# Side-chain replacements in a nanobody against a Daejeonella zinc ribbon protein

The target was a putative zinc ribbon domain-containing protein from Daejeonella.

Target sequence, possibly a single domain of the protein: MENKNLCQSCSMPIEIDHVKGSEIDGSKSSEYCMYCYENGAFKEPGMSLGQMISVVETQMEKMNLPLKLIEASINKIPKLSRWKI

Starting nanobody, numbered sequentially along its chain: EVQLVESGGGLVQAGGSLRLSCAASGFTIGTYRTYWYRQAPGKEREWVAAILRRGIIVYADSVKGRFTISRDNSKNTVYLQMNSLKPEDTAVYYCNVYDVSLDGRTVDYWGQGTQVTVSS

The predicted pose of the binder on its target:
Amino acid sequence: MENKNLCQSCSMPIEIDHVKGSEIDGSKSSEYCMYCYENGAFKEPGMSLGQMISVVETQMEKMNLPLKLIEASINKIPKLSRWKI
Amino acid sequence: EVQLVESGGGLVQAGGSLRLSCAASGFTIGTYRTYWYRQAPGKEREWVAAILRRGIIVYADSVKGRFTISRDNSKNTVYLQMNSLKPEDTAVYYCNVYDVSLDGRTVDYWGQGTQVTVSS
């Protein structure tokens, strides 16, 4: 499973159905979280990779997470399927 | 007045090196997140590298190992050292400061870009 347990937009864990985004037919997304993806589309389709990195780091700082964990999560973002060419 | 000015672009042979600078005025660049993007003719703008407020550095896979981003707070400047340049690195390179504060306020500053041309 190439995209196991991480949102392919923001790197947030999505192992719990309640945090998964939704497809057009109402089913849960296997790739994206509810904060990034709804009704089969990205909630902010024009967001750039740099904007996503800034949002994610700010959110993790709010949670007082250790710098090493923040760095690990940030380094995953460019490799997620949303941001690949 | 807030301003970002890129410099250091030019024409270089494949395998060569260039160092780009992004000089900031009107704000302290080290308190923000800074990004390099590039755009080749006829293509969408592509993210290249980031240096974050606390010094986290991230690279696009296409440039990792060849490009190095750094920040010199005493000069209020972010750099992009580009080594082992390839013709596919040819693009206008843009410096961007995009930052989201804890209270949700954003800044989004762009320079005018500097041209990098790599000949074979």

All structures and binding effects described here were computed, not measured.

## L to A at position 52

Replacing L with A at position 52, in CDR2, gave a much lower predicted affinity than that of the starting design, which served as the reference. The binder's L52 had rested against target I53, E57 and I74. The variant could not be placed reliably on the target, but alanine was probably too short to fill this largely hydrophobic site.

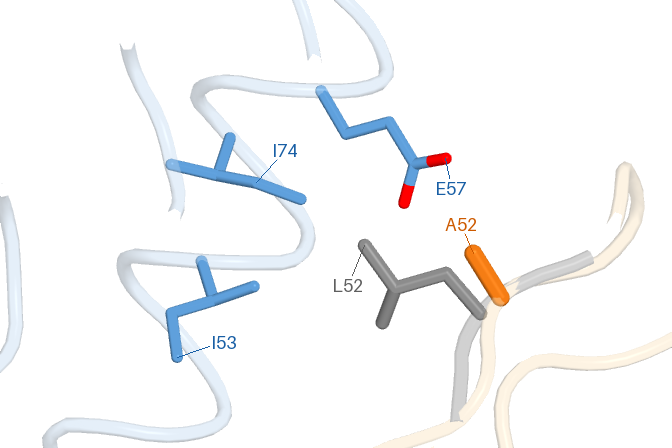
L to A at position 52 beside target I53, E57 and I74, with the old side chain in gray, the new one in orange and target residues in blue. In every panel, a dashed line is a polar contact in that particular model; the description keeps to bonds found in a majority of the models.

## I to P at position 56

With I to P at position 56, also in CDR2, the nanobody was far less likely to bind, by the model. I56 had lain along a target helix, touching L67, I70, E71 and I74. No dependable complex emerged for the variant. Proline may have covered that surface poorly or distorted the loop backbone.

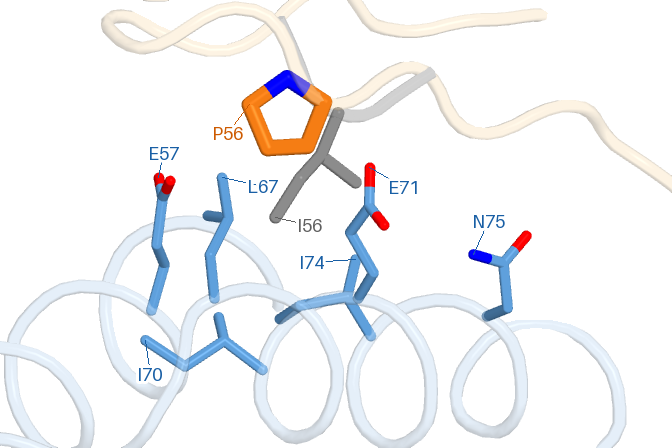
I to P at position 56, near target L67, I70, E71 and I74.

## Y to R at position 35 and I to L at position 56

Predicted affinity fell steeply when Y to R at position 35 was combined with I to L at position 56. In the reference, Y35 of CDR1 packed against target G50 and I53 and hydrogen-bonded to the backbone of G50 and S54. Arginine put a charge in place of that ring, while leucine altered the shape facing target L67, I70, E71 and I74. The variant had no clear binding mode, and the two effects could not be separated.

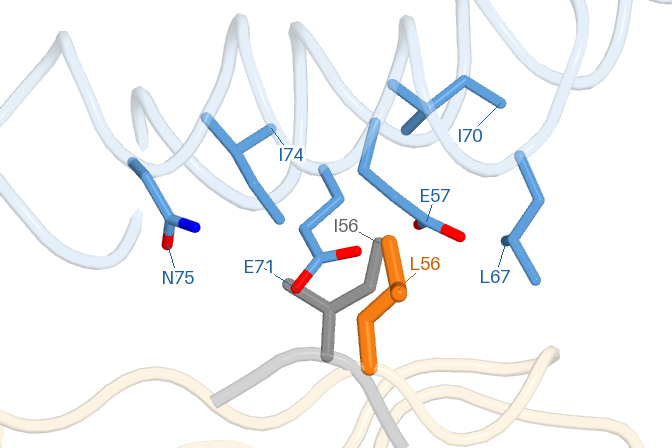
I to L at position 56, near target L67, I70, E71 and I74.

## Y to W at position 35

The variant carrying Y to W at position 35 had lower predicted affinity. Tryptophan still lay against target G50 and I53 but lacked tyrosine's hydrogen bonds to the target backbone. Binder R33 also lost its hydrogen bond to target S54 and its salt bridge to E61, and binder L52 parted from target I74. An aromatic ring alone seemed insufficient, suggesting that tyrosine's hydroxyl or smaller size mattered.

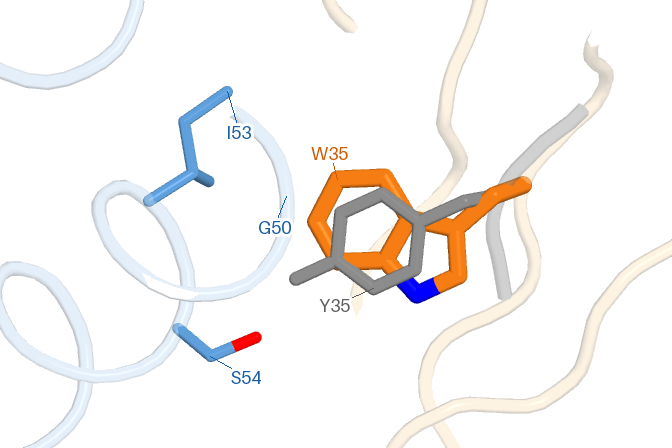
Y to W at position 35, with target G50, I53 and S54.

## L to Y at position 52 and V to L at position 58

Together, L to Y at position 52 and V to L at position 58 made binding much less likely in the model. Both enlarged side chains that already touched the target: L52 at target I53, E57 and I74, and V58 at target N75 and P78. Crowding was a plausible cause, although there was no trustworthy structure of the complex to show it.

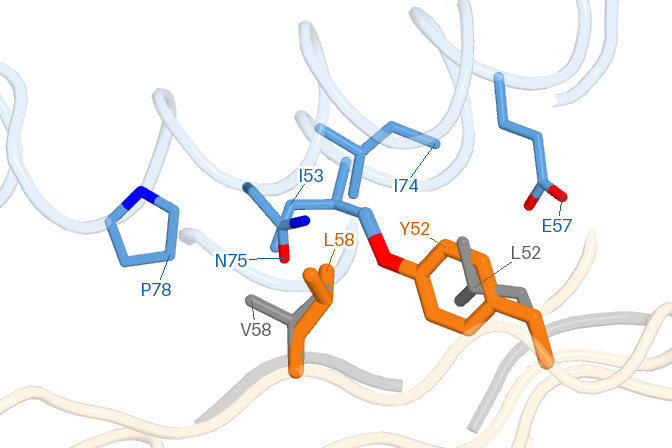
L to Y at position 52 and V to L at position 58, with target I53, E57, I74, N75 and P78.

## D to K at position 99 and V to A at position 100

Two CDR3 replacements, D to K at position 99 and V to A at position 100, lowered predicted affinity greatly. Binder D99 had only grazed target S54, whereas the backbone of V100 had hydrogen-bonded to target S54 and T58. Neither new residue kept a lasting contact, and binder R33 lost its packing against target E57 and its salt bridge to E61. Because alanine has the same backbone groups as valine, the missing hydrogen bonds suggested that the loop had shifted.

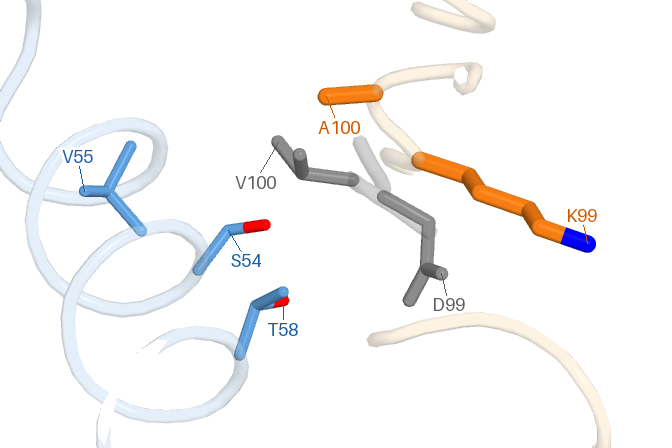
D to K at position 99 and V to A at position 100, with target S54, V55 and T58.

## R to T at position 54

After R to T at position 54, in CDR2, the model rated binding less likely. Threonine kept arginine's contact with target L67 and added a hydrogen bond to target E57, but binder I56 no longer packed against target I74. The new polar bond apparently did not make up for the lost packing or the lost positive charge near the target's glutamates.

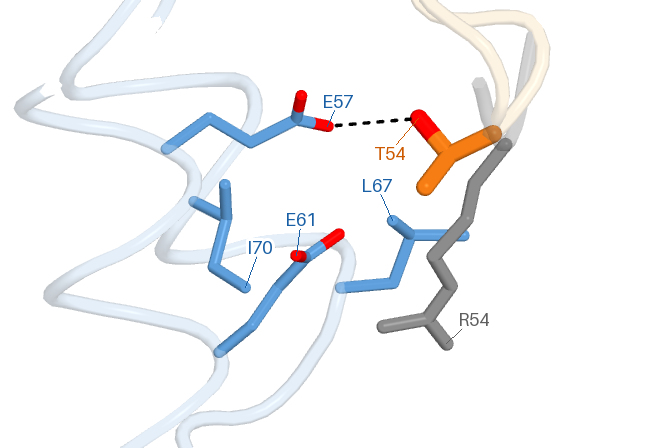
R to T at position 54, among target E57, E61, L67 and I70.

## V to I at position 58 and Y to G at position 98

Predicted affinity was far lower with V to I at position 58 and Y to G at position 98. Isoleucine touched target I74 and N75, where valine had touched N75 and P78. In CDR3, Y98 had covered target Q51 and S54, but glycine only skimmed G50 and S54.

Binder D99 gained a hydrogen bond to target S54, and V100 traded its backbone bond to target T58 for packing against V55. Binder R33 and I56 lost their respective links to target E61 and I74. Removing the ring was the more drastic change chemically, but its share of the loss was not isolated.

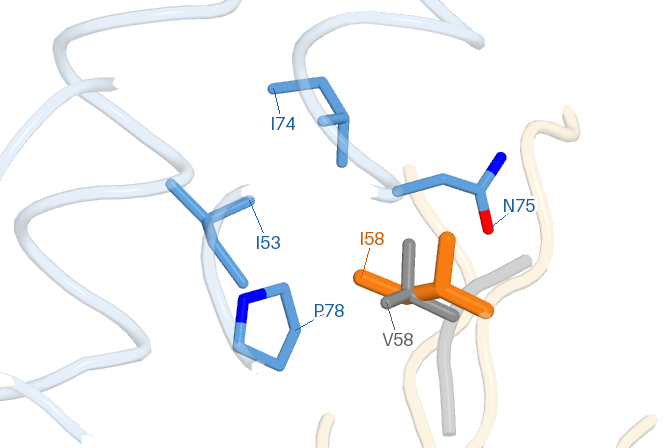
V to I at position 58, with target I53, I74, N75 and P78.

## R to N at position 33

Replacing R with N at position 33, in CDR1, gave higher predicted affinity. Arginine had hydrogen-bonded to target S54 and T58, packed against S54 and E57, and formed salt bridges with E57 and E61. Asparagine simply hydrogen-bonded to S54 and E57.

Binder R53 and R54 now paired with target E57 and E61, respectively, and Y35 added a hydrogen bond to target S54. Binder V58 drew away from target N75, and V100 lost its backbone bond to target S54. The smaller, neutral side chain may have left the glutamates free to engage CDR2. This variant became the reference.

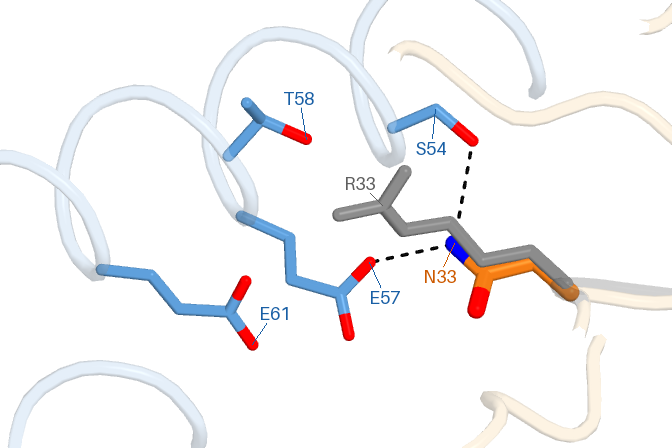
R to N at position 33, with target S54, E57, T58 and E61.

## D to Y at position 108

Against the new reference, D to Y at position 108 was far less likely to bind, by the model. This CDR3 aspartate had made only glancing contact with target Q51, and tyrosine found no stable partner. Binder Y35 lost its hydrogen bond to the backbone of target S54, and the backbone of binder Y98 lost its bond to the same serine. The direct contacts did not explain so large an effect; D108 may have helped shape the loop.

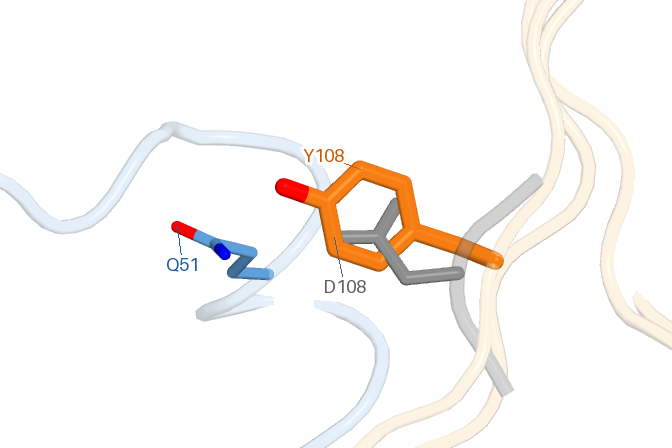
D to Y at position 108, beside target Q51.

## R to K at position 53 and S to D at position 101

Predicted affinity rose with R to K at position 53 and S to D at position 101. In CDR2, R53 had formed salt bridges with target E57 and E61, and lysine kept only the one to E57. In CDR3, position 101 brushed target T58 both before and after. The backbone of binder L102 regained a hydrogen bond to target K62 seen in the starting design. A better-seated CDR3 was one possible explanation, though neither replacement could be credited alone. Both were carried forward with N33 as the reference.

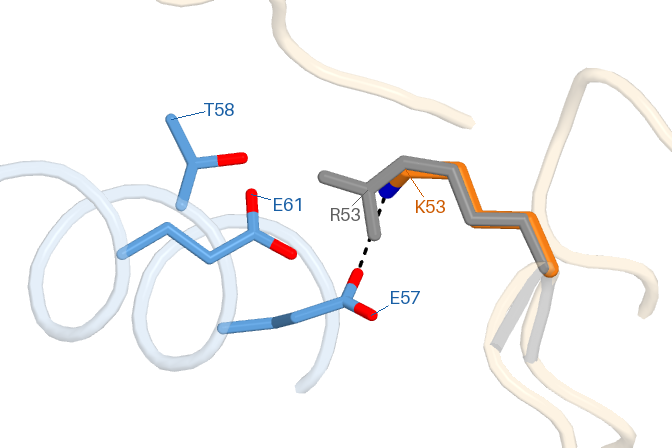
R to K at position 53, with target E57, T58 and E61.

## V to H at position 100

The model found binding less likely with V to H at position 100. Valine's backbone hydrogen bond to target T58 disappeared, and histidine scarcely reached target S54 and V55. Binder D99 gained a hydrogen bond to target S54, while N33 and Y35 lost theirs. The bulkier ring seemed to have disturbed the polar network around that serine.

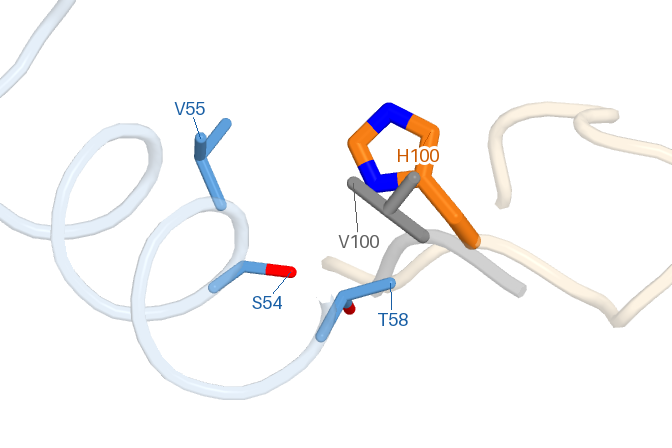
V to H at position 100, with target S54, V55 and T58.

## L to G at position 52

A large drop in predicted affinity followed L to G at position 52. Glycine retained none of leucine's packing against target I53, E57 and I74, and binder N33 and Y35 lost their hydrogen bonds to target S54. New bonds from binder D99 and V100 to that serine, and packing of V58 against target N75, did not compensate. As with alanine, the likely cause was an unfilled hydrophobic site.

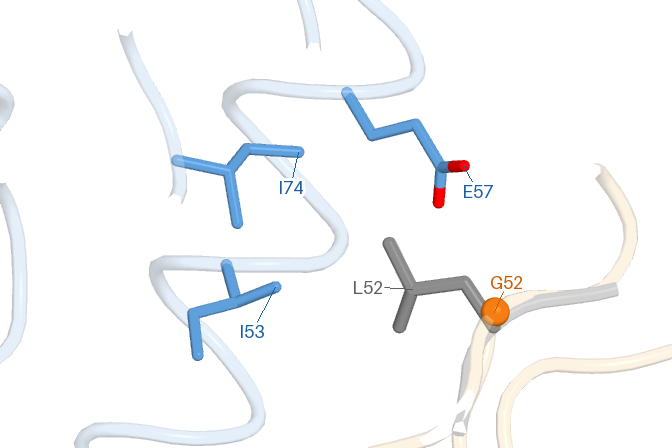
L to G at position 52, with target I53, E57 and I74.

## R to M at position 54 and L to E at position 102

Combining R to M at position 54 with L to E at position 102 lowered predicted affinity. Methionine spread over target E57, E61, L67 and I70 but could not reproduce arginine's salt bridge to E61. Binder L102 had packed against target K62 and hydrogen-bonded to it through the backbone, whereas glutamate hardly touched that lysine despite its opposite charge. Either loss could have been responsible.

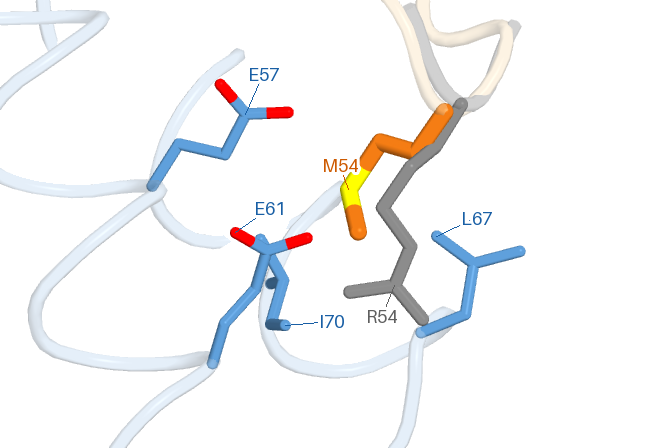
R to M at position 54, among target E57, E61, L67 and I70.

## Y to E at position 98

With Y to E at position 98, binding was much less likely, by the model. Glutamate kept the backbone hydrogen bond to target S54 but packed against G50 and Q51 instead of Q51 and S54. Binder Y35 lost its bond to the backbone of target S54, and framework Y37 lost its packing against target S48. A flexible, charged side chain appeared to be a poor substitute for a ring on this uncharged surface.

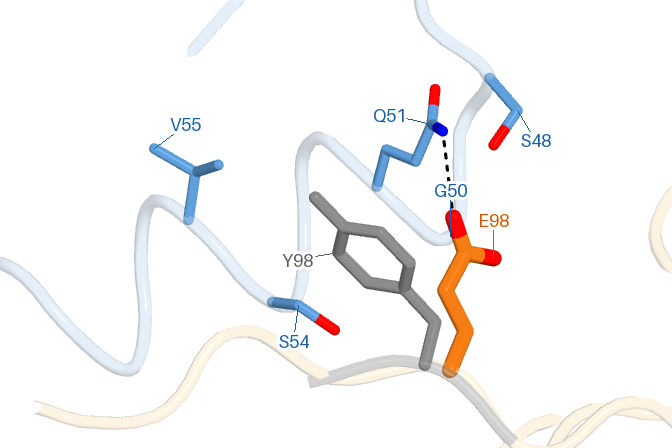
Y to E at position 98, with target S48, G50, Q51 and S54.

## Y to R at position 35

Made alone, Y to R at position 35 left predicted affinity far below that of the reference. Tyrosine had packed against target G50 and I53 and hydrogen-bonded to G50 and S54; with arginine, no reliable complex was obtained. Arginine can donate hydrogen bonds, but its charge and shape probably did not suit such close contact with the helix.

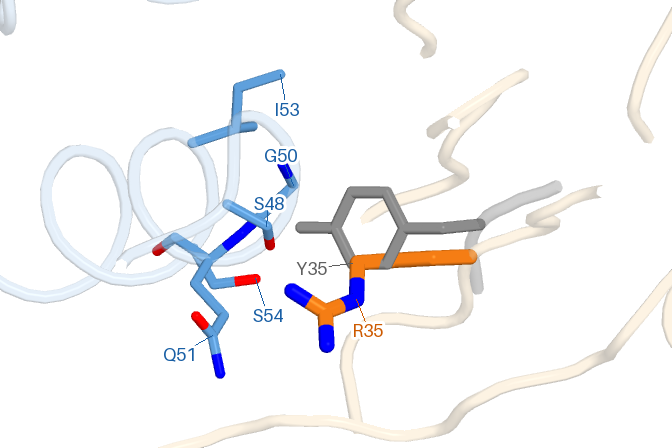
Y to R at position 35, with target G50, I53 and S54.

## Y to G at position 35 and Y to W at position 98

The variant with Y to G at position 35 and Y to W at position 98 had much lower predicted affinity. Glycine kept none of Y35's contacts. Tryptophan covered target Q51 and S54 as Y98 had, extended onto target G50, and hydrogen-bonded to S54 and the G50 backbone.

Binder R54 and I56 gained contacts with target E57, as did V58 with target I74. However, binder N33 lost its hydrogen bonds to target S54 and E57, and Y37 its packing against target S48. The other results at position 35 pointed to glycine as the likelier cause, but tryptophan at 98 was never tested alone.

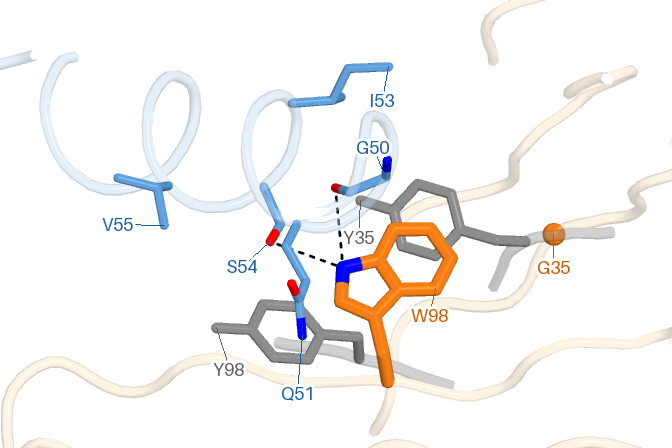
Y to G at position 35 and Y to W at position 98, with target G50, Q51, I53 and S54.

## The resulting design

The best design carried R to N at position 33, R to K at position 53 and S to D at position 101. Its predicted affinity was far higher than that of the starting nanobody, and its interface was modelled with confidence.

Final sequence: EVQLVESGGGLVQAGGSLRLSCAASGFTIGTYNTYWYRQAPGKEREWVAAILKRGIIVYADSVKGRFTISRDNSKNTVYLQMNSLKPEDTAVYYCNVYDVDLDGRTVDYWGQGTQVTVSS

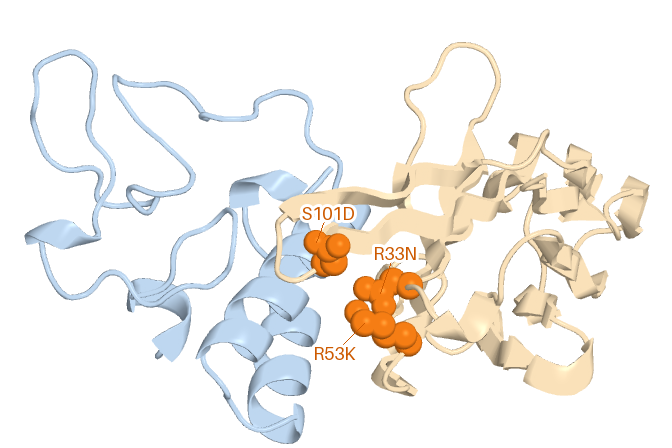
The whole final complex, with the target in pale blue, the binder in pale orange and the side chains that differ from the start as orange spheres.

## What this target wants from a binder

The predictions favored well-fitted hydrophobic side chains against the target's helices: binder L52 on target I53 and I74, and binder I56 on target L67, I70 and I74. They also favored tyrosine at binder positions 35 and 98, over the target's G50 to S54 stretch. Framework Y37 and W47 contributed contacts but were never varied.

Among polar contacts, the model preferred asparagine to arginine at binder position 33, facing target S54 and E57, with positive side chains at binder positions 53 and 54 meeting target E57 and E61. It also favored a CDR3 whose backbone at V100 and L102 could hydrogen-bond to target T58 and K62.

The predictions argued against shrinking binder L52, placing proline at 56 or threonine at 54, replacing Y35, and putting glutamate at 98 or histidine at 100. They also counselled care at binder D108, where tyrosine was very costly even though the aspartate hardly met the target.